The surface covered by this binder is mostly helical, greasy in the middle and dotted with polar and charged groups. Phe55, Met66, Leu73, Trp78, Ile86, Trp89 and Ile93 supply the greasy part, while Gln51, Glu82 and Arg96 offer hydrogen bonds or charge. It belongs to the target, a TIGR03757 family integrating conjugative element protein from Enterobacterales. The binder is a nanobody, a single antibody domain that reaches its target mainly through three loops, CDR1, CDR2 and CDR3. In the starting model, CDR1 lies near Phe55 and Leu73, CDR2 near Glu82, Ile86 and Trp89, and CDR3 near Phe55, Pro62 and Met66.

No laboratory measurement stands behind what follows: the structures are modelled, and each effect is called from a structure prediction model's interface score. Whether any of these designs really binds is unknown. Each candidate is compared with the incumbent, the best design so far. Residues are numbered sequentially along each chain as shown.

Target sequence: MKKPGLLLLMGWMVSLSTGAKTVIYTDRQHPPVNLASGSQVVWLDAPEQFQQQYFAQLSADPRQAMKQAQTRLQSPQWREQEQQIINAWQHVIRGRALGVQKYPAVVFDDRDVVYGTADMAKATALREQHQP

Starting binder, the first incumbent: EVQLQESGGGLVQAGGSLRLSCAASGSTSIILSDGWYRQAPGKQREVVAVIGYTGSALYVDSVKGRFTISRDNAKNTVYLQMNSLKPEDTAVYYCNVYDFFVSAEDEWGKGTLVTVSS

Structure prediction before any mutation:
Amino acid sequence: MKKPGLLLLMGWMVSLSTGAKTVIYTDRQHPPVNLASGSQVVWLDAPEQFQQQYFAQLSADPRQAMKQAQTRLQSPQWREQEQQIINAWQHVIRGRALGVQKYPAVVFDDRDVVYGTADMAKATALREQHQP
Amino acid sequence: EVQLQESGGGLVQAGGSLRLSCAASGSTSIILSDGWYRQAPGKQREVVAVIGYTGSALYVDSVKGRFTISRDNAKNTVYLQMNSLKPEDTAVYYCNVYDFFVSAEDEWGKGTLVTVSS
């Protein structure tokens, strides 16, 4: 019964998060590849994409297009779409709170960040190379 | 085509207040949603606050309780009320809106400089 094991357990027990968690922060210009099971992708451009999709395919006539857009803004469906846009922003803001400063980025266990790739296999290999 | 004009920046002491405005103009301008963003020297532009058409708002944690985003649809204008300013709030502040005709191309204005002295 050696004290080194007890100290390691005490130290790592504070940081013990038994569920592995990997989140990729990226956009359409850097599509994720080699995703492991259980990985989550946060699309940093999702708020913009949702708005562009909702107001897609308006009339080529500007006056008719304005009327169509105003009708869509008055519809009950707009409230649901706006909630999707707001929810997407919450994920973007979450990444900033974790200290993600640039993208693409892979965040492991809300702690380790690998920048410059949306390739999960490459990010995992880079993380392992920097183990003490 | 939407043209954006940010205003209201300036030099202020820590603890002070400023109110930023973002006016959108154009024959078909309707602000669908607006984000206020800031860029400190040597850093990436980051979101500060977002407001939707119905007035729902989100803030980054560092400004919650100090900043309030609001909109006046009749004036086609969005505001950022900044209270209890800190030196780390020093940045060029930008607004960005979506017009229902599209904008796509990251149409950033020139921004408005906010300097908070300690």

## Candidate 1: Gly52Thr and Tyr59Arg

Problem: In CDR2, Gly52 has no side chain and Tyr59 is a large aromatic. What happens when they become Thr and Arg?

Solution: Predicted binding stays about the same, so the incumbent stands. Gly52 only grazes the target's Glu82, whereas Thr52 hydrogen-bonds to Glu82 and packs against it and Ile86. Residue 59 has just a marginal contact with Ile93 in either form. Elsewhere, binder Glu46 gains packing on Arg96, but Tyr53 loses Trp78. The new contacts may simply be offset by that lost aromatic one.

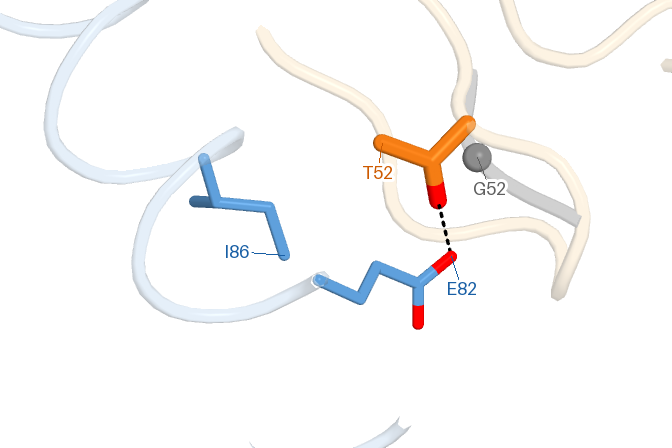
Gly52Thr beside target residues Glu82 and Ile86, with the old side chain in gray, the new one in orange and the target in blue. In every panel, a dashed line is a polar contact in that particular model; the description keeps to bonds found in a majority of the models.

## Candidate 2: Tyr53Arg

Problem: Tyr53 is also in CDR2, and the target's acidic Glu82 is nearby. Does a positive charge at position 53 help?

Solution: This change is predicted to diminish binding, and the incumbent stays. Tyr53 packs on Leu73 and Trp78, and its backbone hydrogen-bonds to Glu82. Arg53 keeps Leu73 and the backbone bond but loses Trp78, and no salt bridge to Glu82 appears. Binder Ser56 also loses its packing on Ile86. A flexible, charged chain is probably a poorer partner for this greasy patch than an aromatic ring.

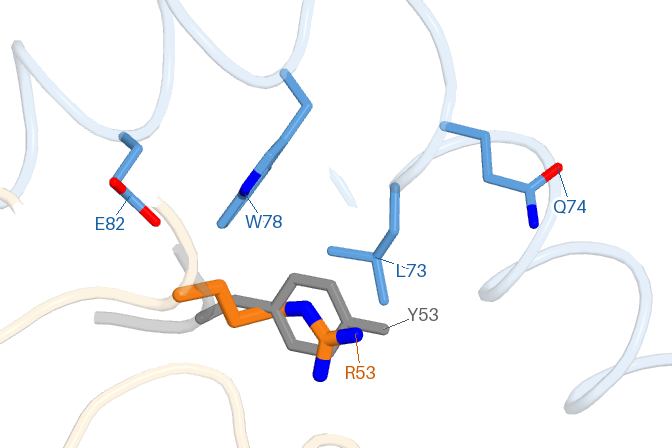
Tyr53Arg with target residues Leu73, Gln74, Trp78 and Glu82.

## Candidate 3: Thr28Glu and Leu32Arg

Problem: Both positions are in CDR1. One change introduces a negative charge, the other swaps a greasy side chain for a positive one. Can the loop take both?

Solution: The pair is predicted to bind far worse, and neither change is kept. In the incumbent, Leu32 packs on Phe55 and Leu73, while Thr28 sits at the fringe of Met66. With both changes the model no longer places the binder reliably, so there are no new contacts to interpret. Charge set against greasy residues is a likely cause, though the pair cannot show which change matters more.

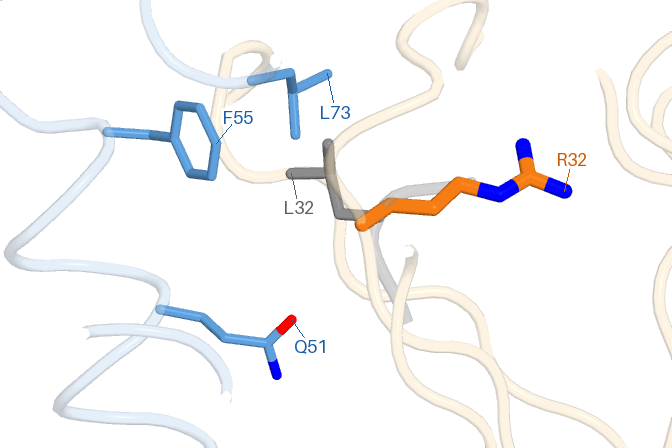
Leu32Arg laid onto the earlier design's pose, with target residues Gln51, Phe55 and Leu73.

## Candidate 4: Val50Phe and Gly52Glu

Problem: Here CDR2 receives a bulky aromatic at position 50 and an acid at position 52. Does the surface accept them?

Solution: Predicted binding is far weaker, so the incumbent is unchanged. Before the changes, Val50 packs on Trp89 and Gly52 lies close to Glu82 with little real contact. Afterwards the binder has no dependable placement. Glu52 would bring a second negative charge towards Glu82, which plausibly hurts, but the extra bulk of Phe50 could be equally to blame.

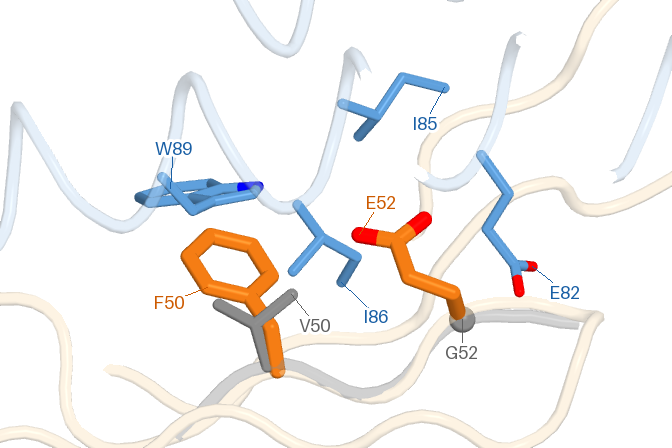
Val50Phe and Gly52Glu laid onto the earlier design's pose, with target residues Glu82, Ile85, Ile86 and Trp89.

## Candidate 5: Gly52Phe

Problem: Position 52 now goes from no side chain to a large aromatic one, with nothing else altered. Is there a use for it?

Solution: Yes: the change is predicted to boost binding, and Phe52 is carried forward in a new incumbent. Where Gly52 merely brushes Glu82, Phe52 packs on Glu82, Ile85, Ile86 and Trp89. Ser56 loses its packing on Ile86, an apparently affordable price. The likely reason is that a broad greasy ring suits a patch containing two isoleucines and a tryptophan.

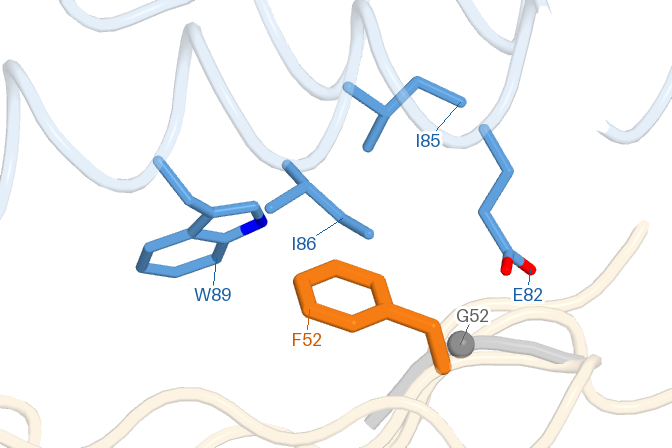
Gly52Phe with target residues Glu82, Ile85, Ile86 and Trp89.

## Candidate 6: Leu32Val and Ser33Thr

Problem: Two neighbors in CDR1 change modestly: position 32 gets slightly smaller, position 33 slightly larger. Does so little matter?

Solution: The pair is predicted to bind better, and both changes join the incumbent. Leu32 packs on Gln51, Phe55 and Leu73; Val32 packs on Gln51 and Trp78 instead. Ser33 has no lasting contact, and Thr33 only skims Gln51 and Trp89. In CDR3, the backbone of Asp99 gains a hydrogen bond to Gln51, and Phe100 gains packing on Met66. Those shifts may contribute, but the credit cannot be divided between the two changes.

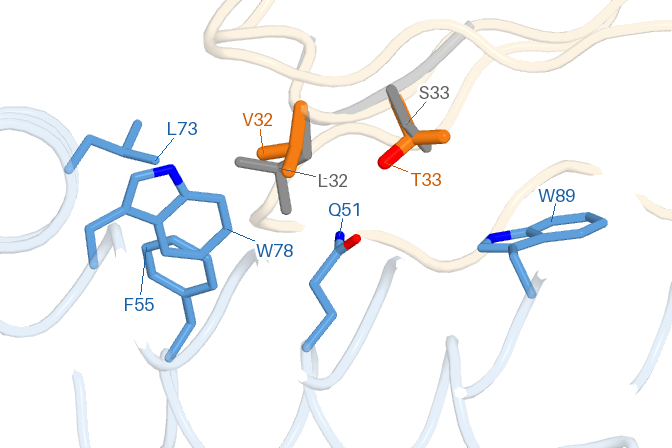
Leu32Val and Ser33Thr with target residues Gln51, Phe55, Leu73, Trp78 and Trp89.

## Candidate 7: Tyr53Arg and Ser56Lys

Problem: Arg returns at position 53, this time with a second positive residue at position 56 of CDR2. Do two positive charges suit the neighborhood of Glu82?

Solution: Predicted binding is weaker, and the incumbent remains. Arg53 again keeps Leu73 and the backbone bond to Glu82 but gives up Trp78. Lys56 packs on Ile86, which Ser56 scarcely reaches. Meanwhile Phe52 loses Glu82 and Ile85, and the side chain of Thr54 loses its hydrogen bond to Glu82. Replacing an aromatic with a charged chain probably costs packing here too; the share due to Lys56 is unclear.

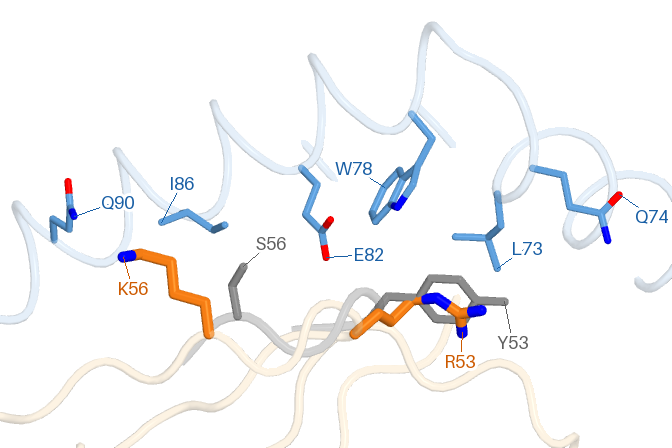
Tyr53Arg and Ser56Lys with target residues Leu73, Gln74, Trp78, Glu82, Ile86 and Gln90.

## Candidate 8: Ser103Arg

Problem: Ser103 is a small polar residue in CDR3. What does a long, positive side chain do in its place?

Solution: It leaves predicted binding about level, so Ser103 is retained. Ser103 has only a faint contact with Gln52, while Arg103 packs on Glu48. The charges are opposite, yet no salt bridge is modelled, which may be why the longer chain brings no clear gain.

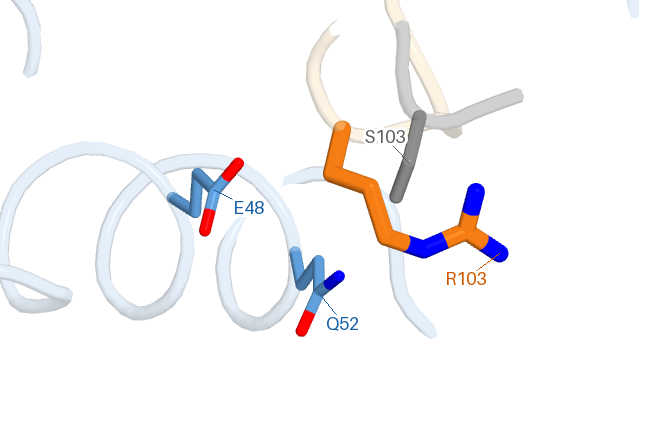
Ser103Arg with target residues Glu48 and Gln52.

## Candidate 9: Thr54Ser and Tyr98Phe

Problem: One change trims a methyl group in CDR2, the other removes a hydroxyl in CDR3. Are those groups needed?

Solution: Apparently not much, since the pair is predicted to bind about as well as the incumbent, which stays. Ser54 keeps both hydrogen bonds to Glu82, one from the backbone and one from the side chain, but loses Thr54's packing there. Tyr98 packs on Glu48 and Gln51, whereas Phe98 packs on Trp89. Retaining the hydroxyl at position 54 and an aromatic at position 98 may explain the small effect.

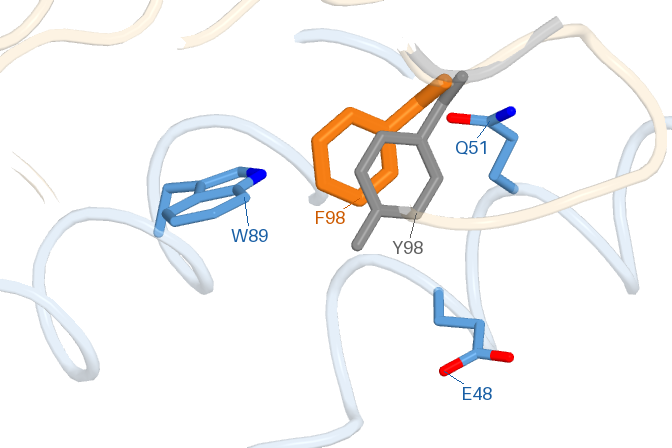
Tyr98Phe with target residues Glu48, Gln51 and Trp89.

## Candidate 10: Tyr53Arg

Problem: The single change from candidate 2 is repeated, now in an incumbent carrying Phe52, Val32 and Thr33. Does the new setting alter the answer?

Solution: It does not: the candidate is predicted to bind worse, and Tyr53 stays. This time Arg53 keeps Leu73, Trp78 and the backbone bond to Glu82, so its own contacts do not explain the drop. The losses lie alongside: Phe52 gives up Glu82 and Ile85, and Thr54 loses its backbone bond to Glu82. New packing on Arg96 by Glu46 and Val60 does not compensate. A charged chain seems to fit less well here even when it touches the same residues.

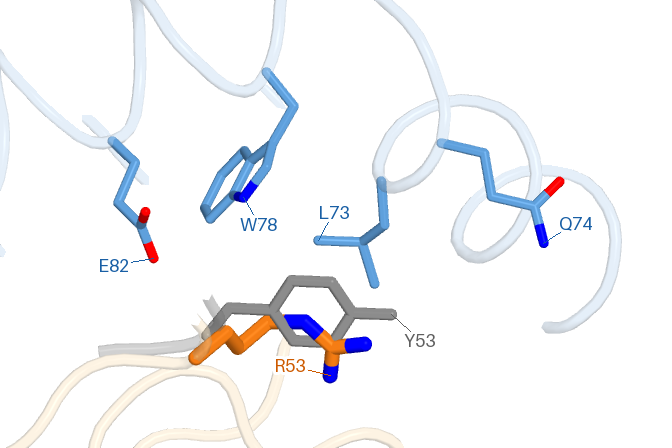
Tyr53Arg with target residues Leu73, Gln74, Trp78 and Glu82.

## Candidate 11: Tyr53Glu and Phe100Tyr

Problem: Position 53 now receives a negative charge, and Phe100 in CDR3 gains a hydroxyl. Does opposite polarity do better at position 53?

Solution: The pair is predicted to diminish binding, so the incumbent holds. Glu53 hydrogen-bonds to Trp78, forms a salt bridge with Arg79 and keeps the backbone bond to Glu82. However, it loses Tyr53's packing on Leu73 and Trp78 and sits near the like charge of Glu82, a plausible penalty. Tyr100 packs on the same residues as Phe100: Phe55, Leu58, Met66 and Ala69. Elsewhere, Tyr37 gains Trp89 and Gln44 gains Lys102 and Tyr103, while Ile30 loses Met66 and Leu58 loses Ile86. Tyr100's share remains unknown.

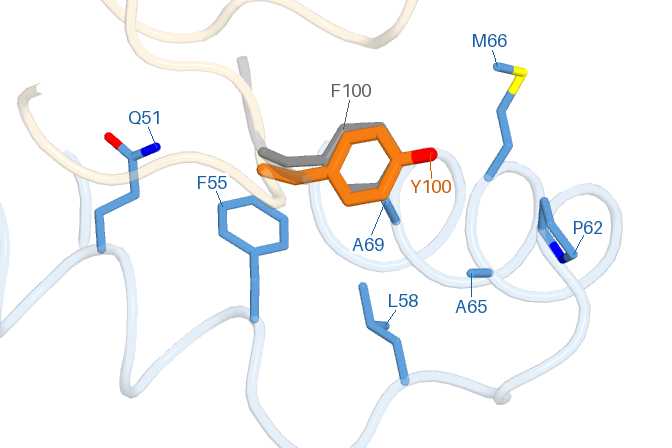
Phe100Tyr with target residues Gln51, Phe55, Leu58, Pro62, Ala65, Met66 and Ala69.

## Candidate 12: Val32Tyr and Phe52Tyr

Problem: Tyr replaces a small greasy residue in CDR1 and an aromatic one in CDR2. Is it a safe choice at both?

Solution: No, predicted binding is far weaker, and both changes are dropped. Val32 packs on Gln51 and Trp78, and Phe52 on Glu82, Ile85, Ile86 and Trp89. With two tyrosines the modelled placement becomes unreliable, so no new contacts can be read. Extra bulk at position 32 or the added hydroxyl at position 52 could be responsible; the pair does not separate them.

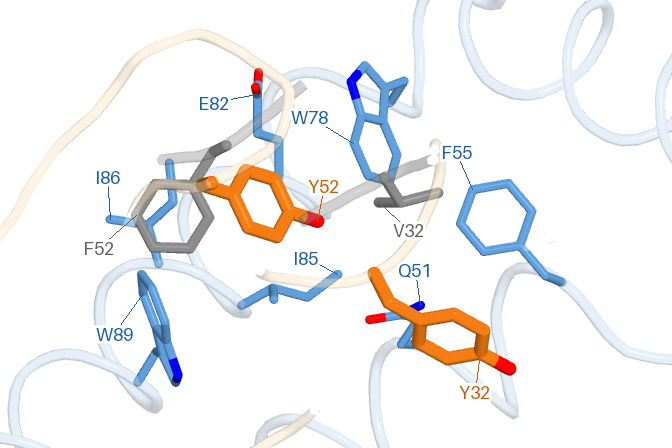
Val32Tyr and Phe52Tyr with target residues Gln51, Phe55, Trp78, Glu82, Ile85, Ile86 and Trp89.

## Candidate 13: Ser103Asp

Problem: Position 103 in CDR3 is tried again, now with a short acid. Does it find a partner?

Solution: It finds one, yet predicted binding is essentially unchanged and Ser103 remains. Asp103 hydrogen-bonds to Gln52, which Ser103 hardly meets. Thr33 also gains a hydrogen bond to Gln51, and Ala104 packs on Glu48, but the backbone of Asp99 loses its bond to Gln51. Gains and loss may roughly cancel.

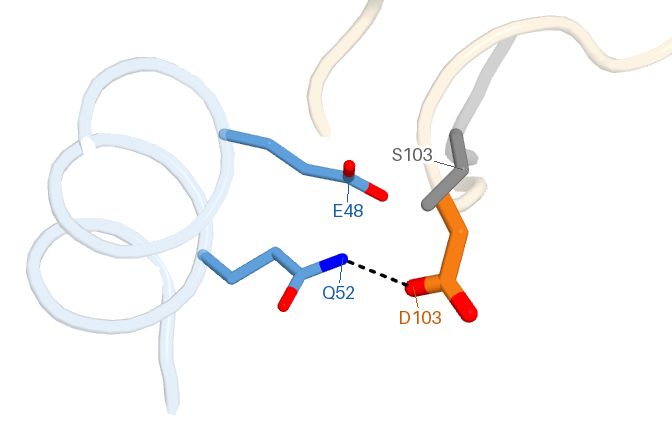
Ser103Asp with target residues Glu48 and Gln52.

## Candidate 14: Ala104Ile

Problem: Ala104, next door in CDR3, becomes a larger greasy residue. Is there a surface for it to cover?

Solution: Not an evident one: predicted binding is on a par with the incumbent, which is kept. Ala104 has no stable target contact, and Ile104 makes only a slight one with Glu48. Val32 gains Leu73 and Ser103 gains a hydrogen bond to Glu48. A greasy side chain probably gains little from a charged neighbor.

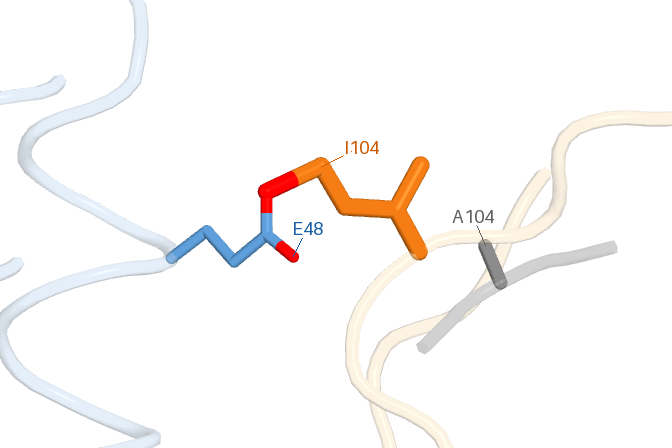
Ala104Ile with target residue Glu48.

## Candidate 15: Val102Pro and Asp106Ser

Problem: Both changes are in CDR3. One installs a rigid proline, the other removes a negative charge. What can they do for the interface?

Solution: Together they are predicted to boost binding, and both enter the incumbent. Neither position has a settled target contact before or after, so any benefit must be indirect. Val32 gains Phe55 and Leu73 but loses Gln51, and Thr33 gains a hydrogen bond to Gln51. Tyr53 loses Trp78, and Tyr98 loses Glu48. Proline's stiffness may steady the loop, but the contacts do not prove it, and Ser106 may matter too.

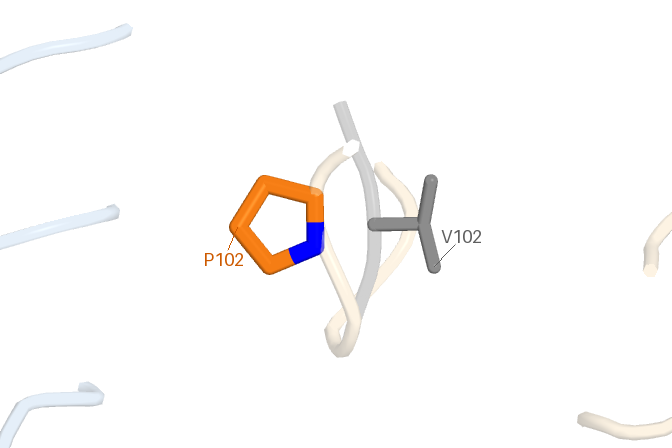
Val102Pro, with no target residue close enough to be drawn.

## Candidate 16: Phe52Ile

Problem: At position 52, an aromatic side chain gives way to a smaller, branched greasy one. Is greasiness alone enough?

Solution: It seems not, as the change is predicted to bind far worse and Phe52 stays. Ile52 still packs on Glu82 and Ile86 but loses Ile85 and Trp89. Val32 also loses Leu73, and the backbone of Tyr53 loses its bond to Glu82. Ile30 gains Ala69, Val47 gains Arg96 and Tyr98 gains Glu48, without making up the difference. The broad aromatic ring is probably what Ile cannot replace.

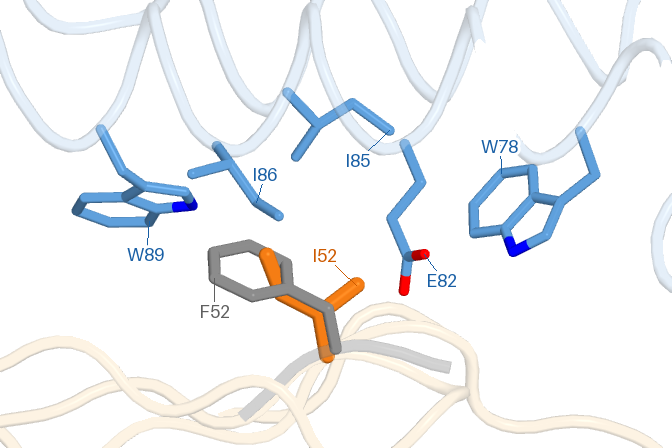
Phe52Ile with target residues Trp78, Glu82, Ile85, Ile86 and Trp89.

## The best design

The overall best is the incumbent set by candidate 15. It carries Leu32Val, Ser33Thr, Gly52Phe, Val102Pro and Asp106Ser, and its predicted binding is far stronger than the starting design's.

Final binder: EVQLQESGGGLVQAGGSLRLSCAASGSTSIIVTDGWYRQAPGKQREVVAVIFYTGSALYVDSVKGRFTISRDNAKNTVYLQMNSLKPEDTAVYYCNVYDFFPSAESEWGKGTLVTVSS

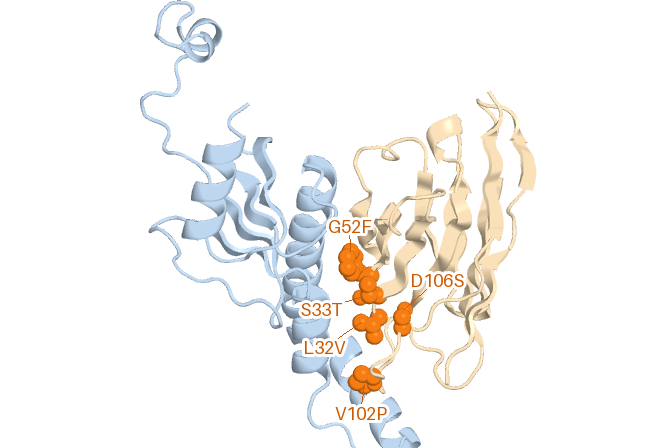
The whole final complex, with the target in pale blue, the binder in pale orange and the side chains that differ from the start as orange spheres.

## What this target wants

The predictions favor an aromatic, greasy side chain at binder position 52, facing Ile85, Ile86 and Trp89. Phe beats both Gly and Ile there in single changes; Glu and Tyr appear only in pairs that fare far worse. Position 53 favors Tyr: Arg is worse alone in two settings, and Glu is worse alongside Phe100Tyr.

Position 32 favors a modest greasy residue near Phe55 and Leu73. Val looks good together with Thr33, while Arg and Tyr belong to pairs that fail badly. At position 54, a small hydroxyl residue, Thr or Ser, can hydrogen-bond to Glu82. In CDR3, Phe100 and Phe101 cover Phe55, Pro62, Ala65 and Met66, and position 98 appears to accept Tyr or Phe.

Positions 103 and 104 are forgiving but offer little gain. Pro102 and Ser106 help as a pair, for reasons the contacts leave open. The main things to avoid are charged side chains in the greasy center, especially acids near Glu82, and the assumption that a new hydrogen bond or salt bridge repays lost packing.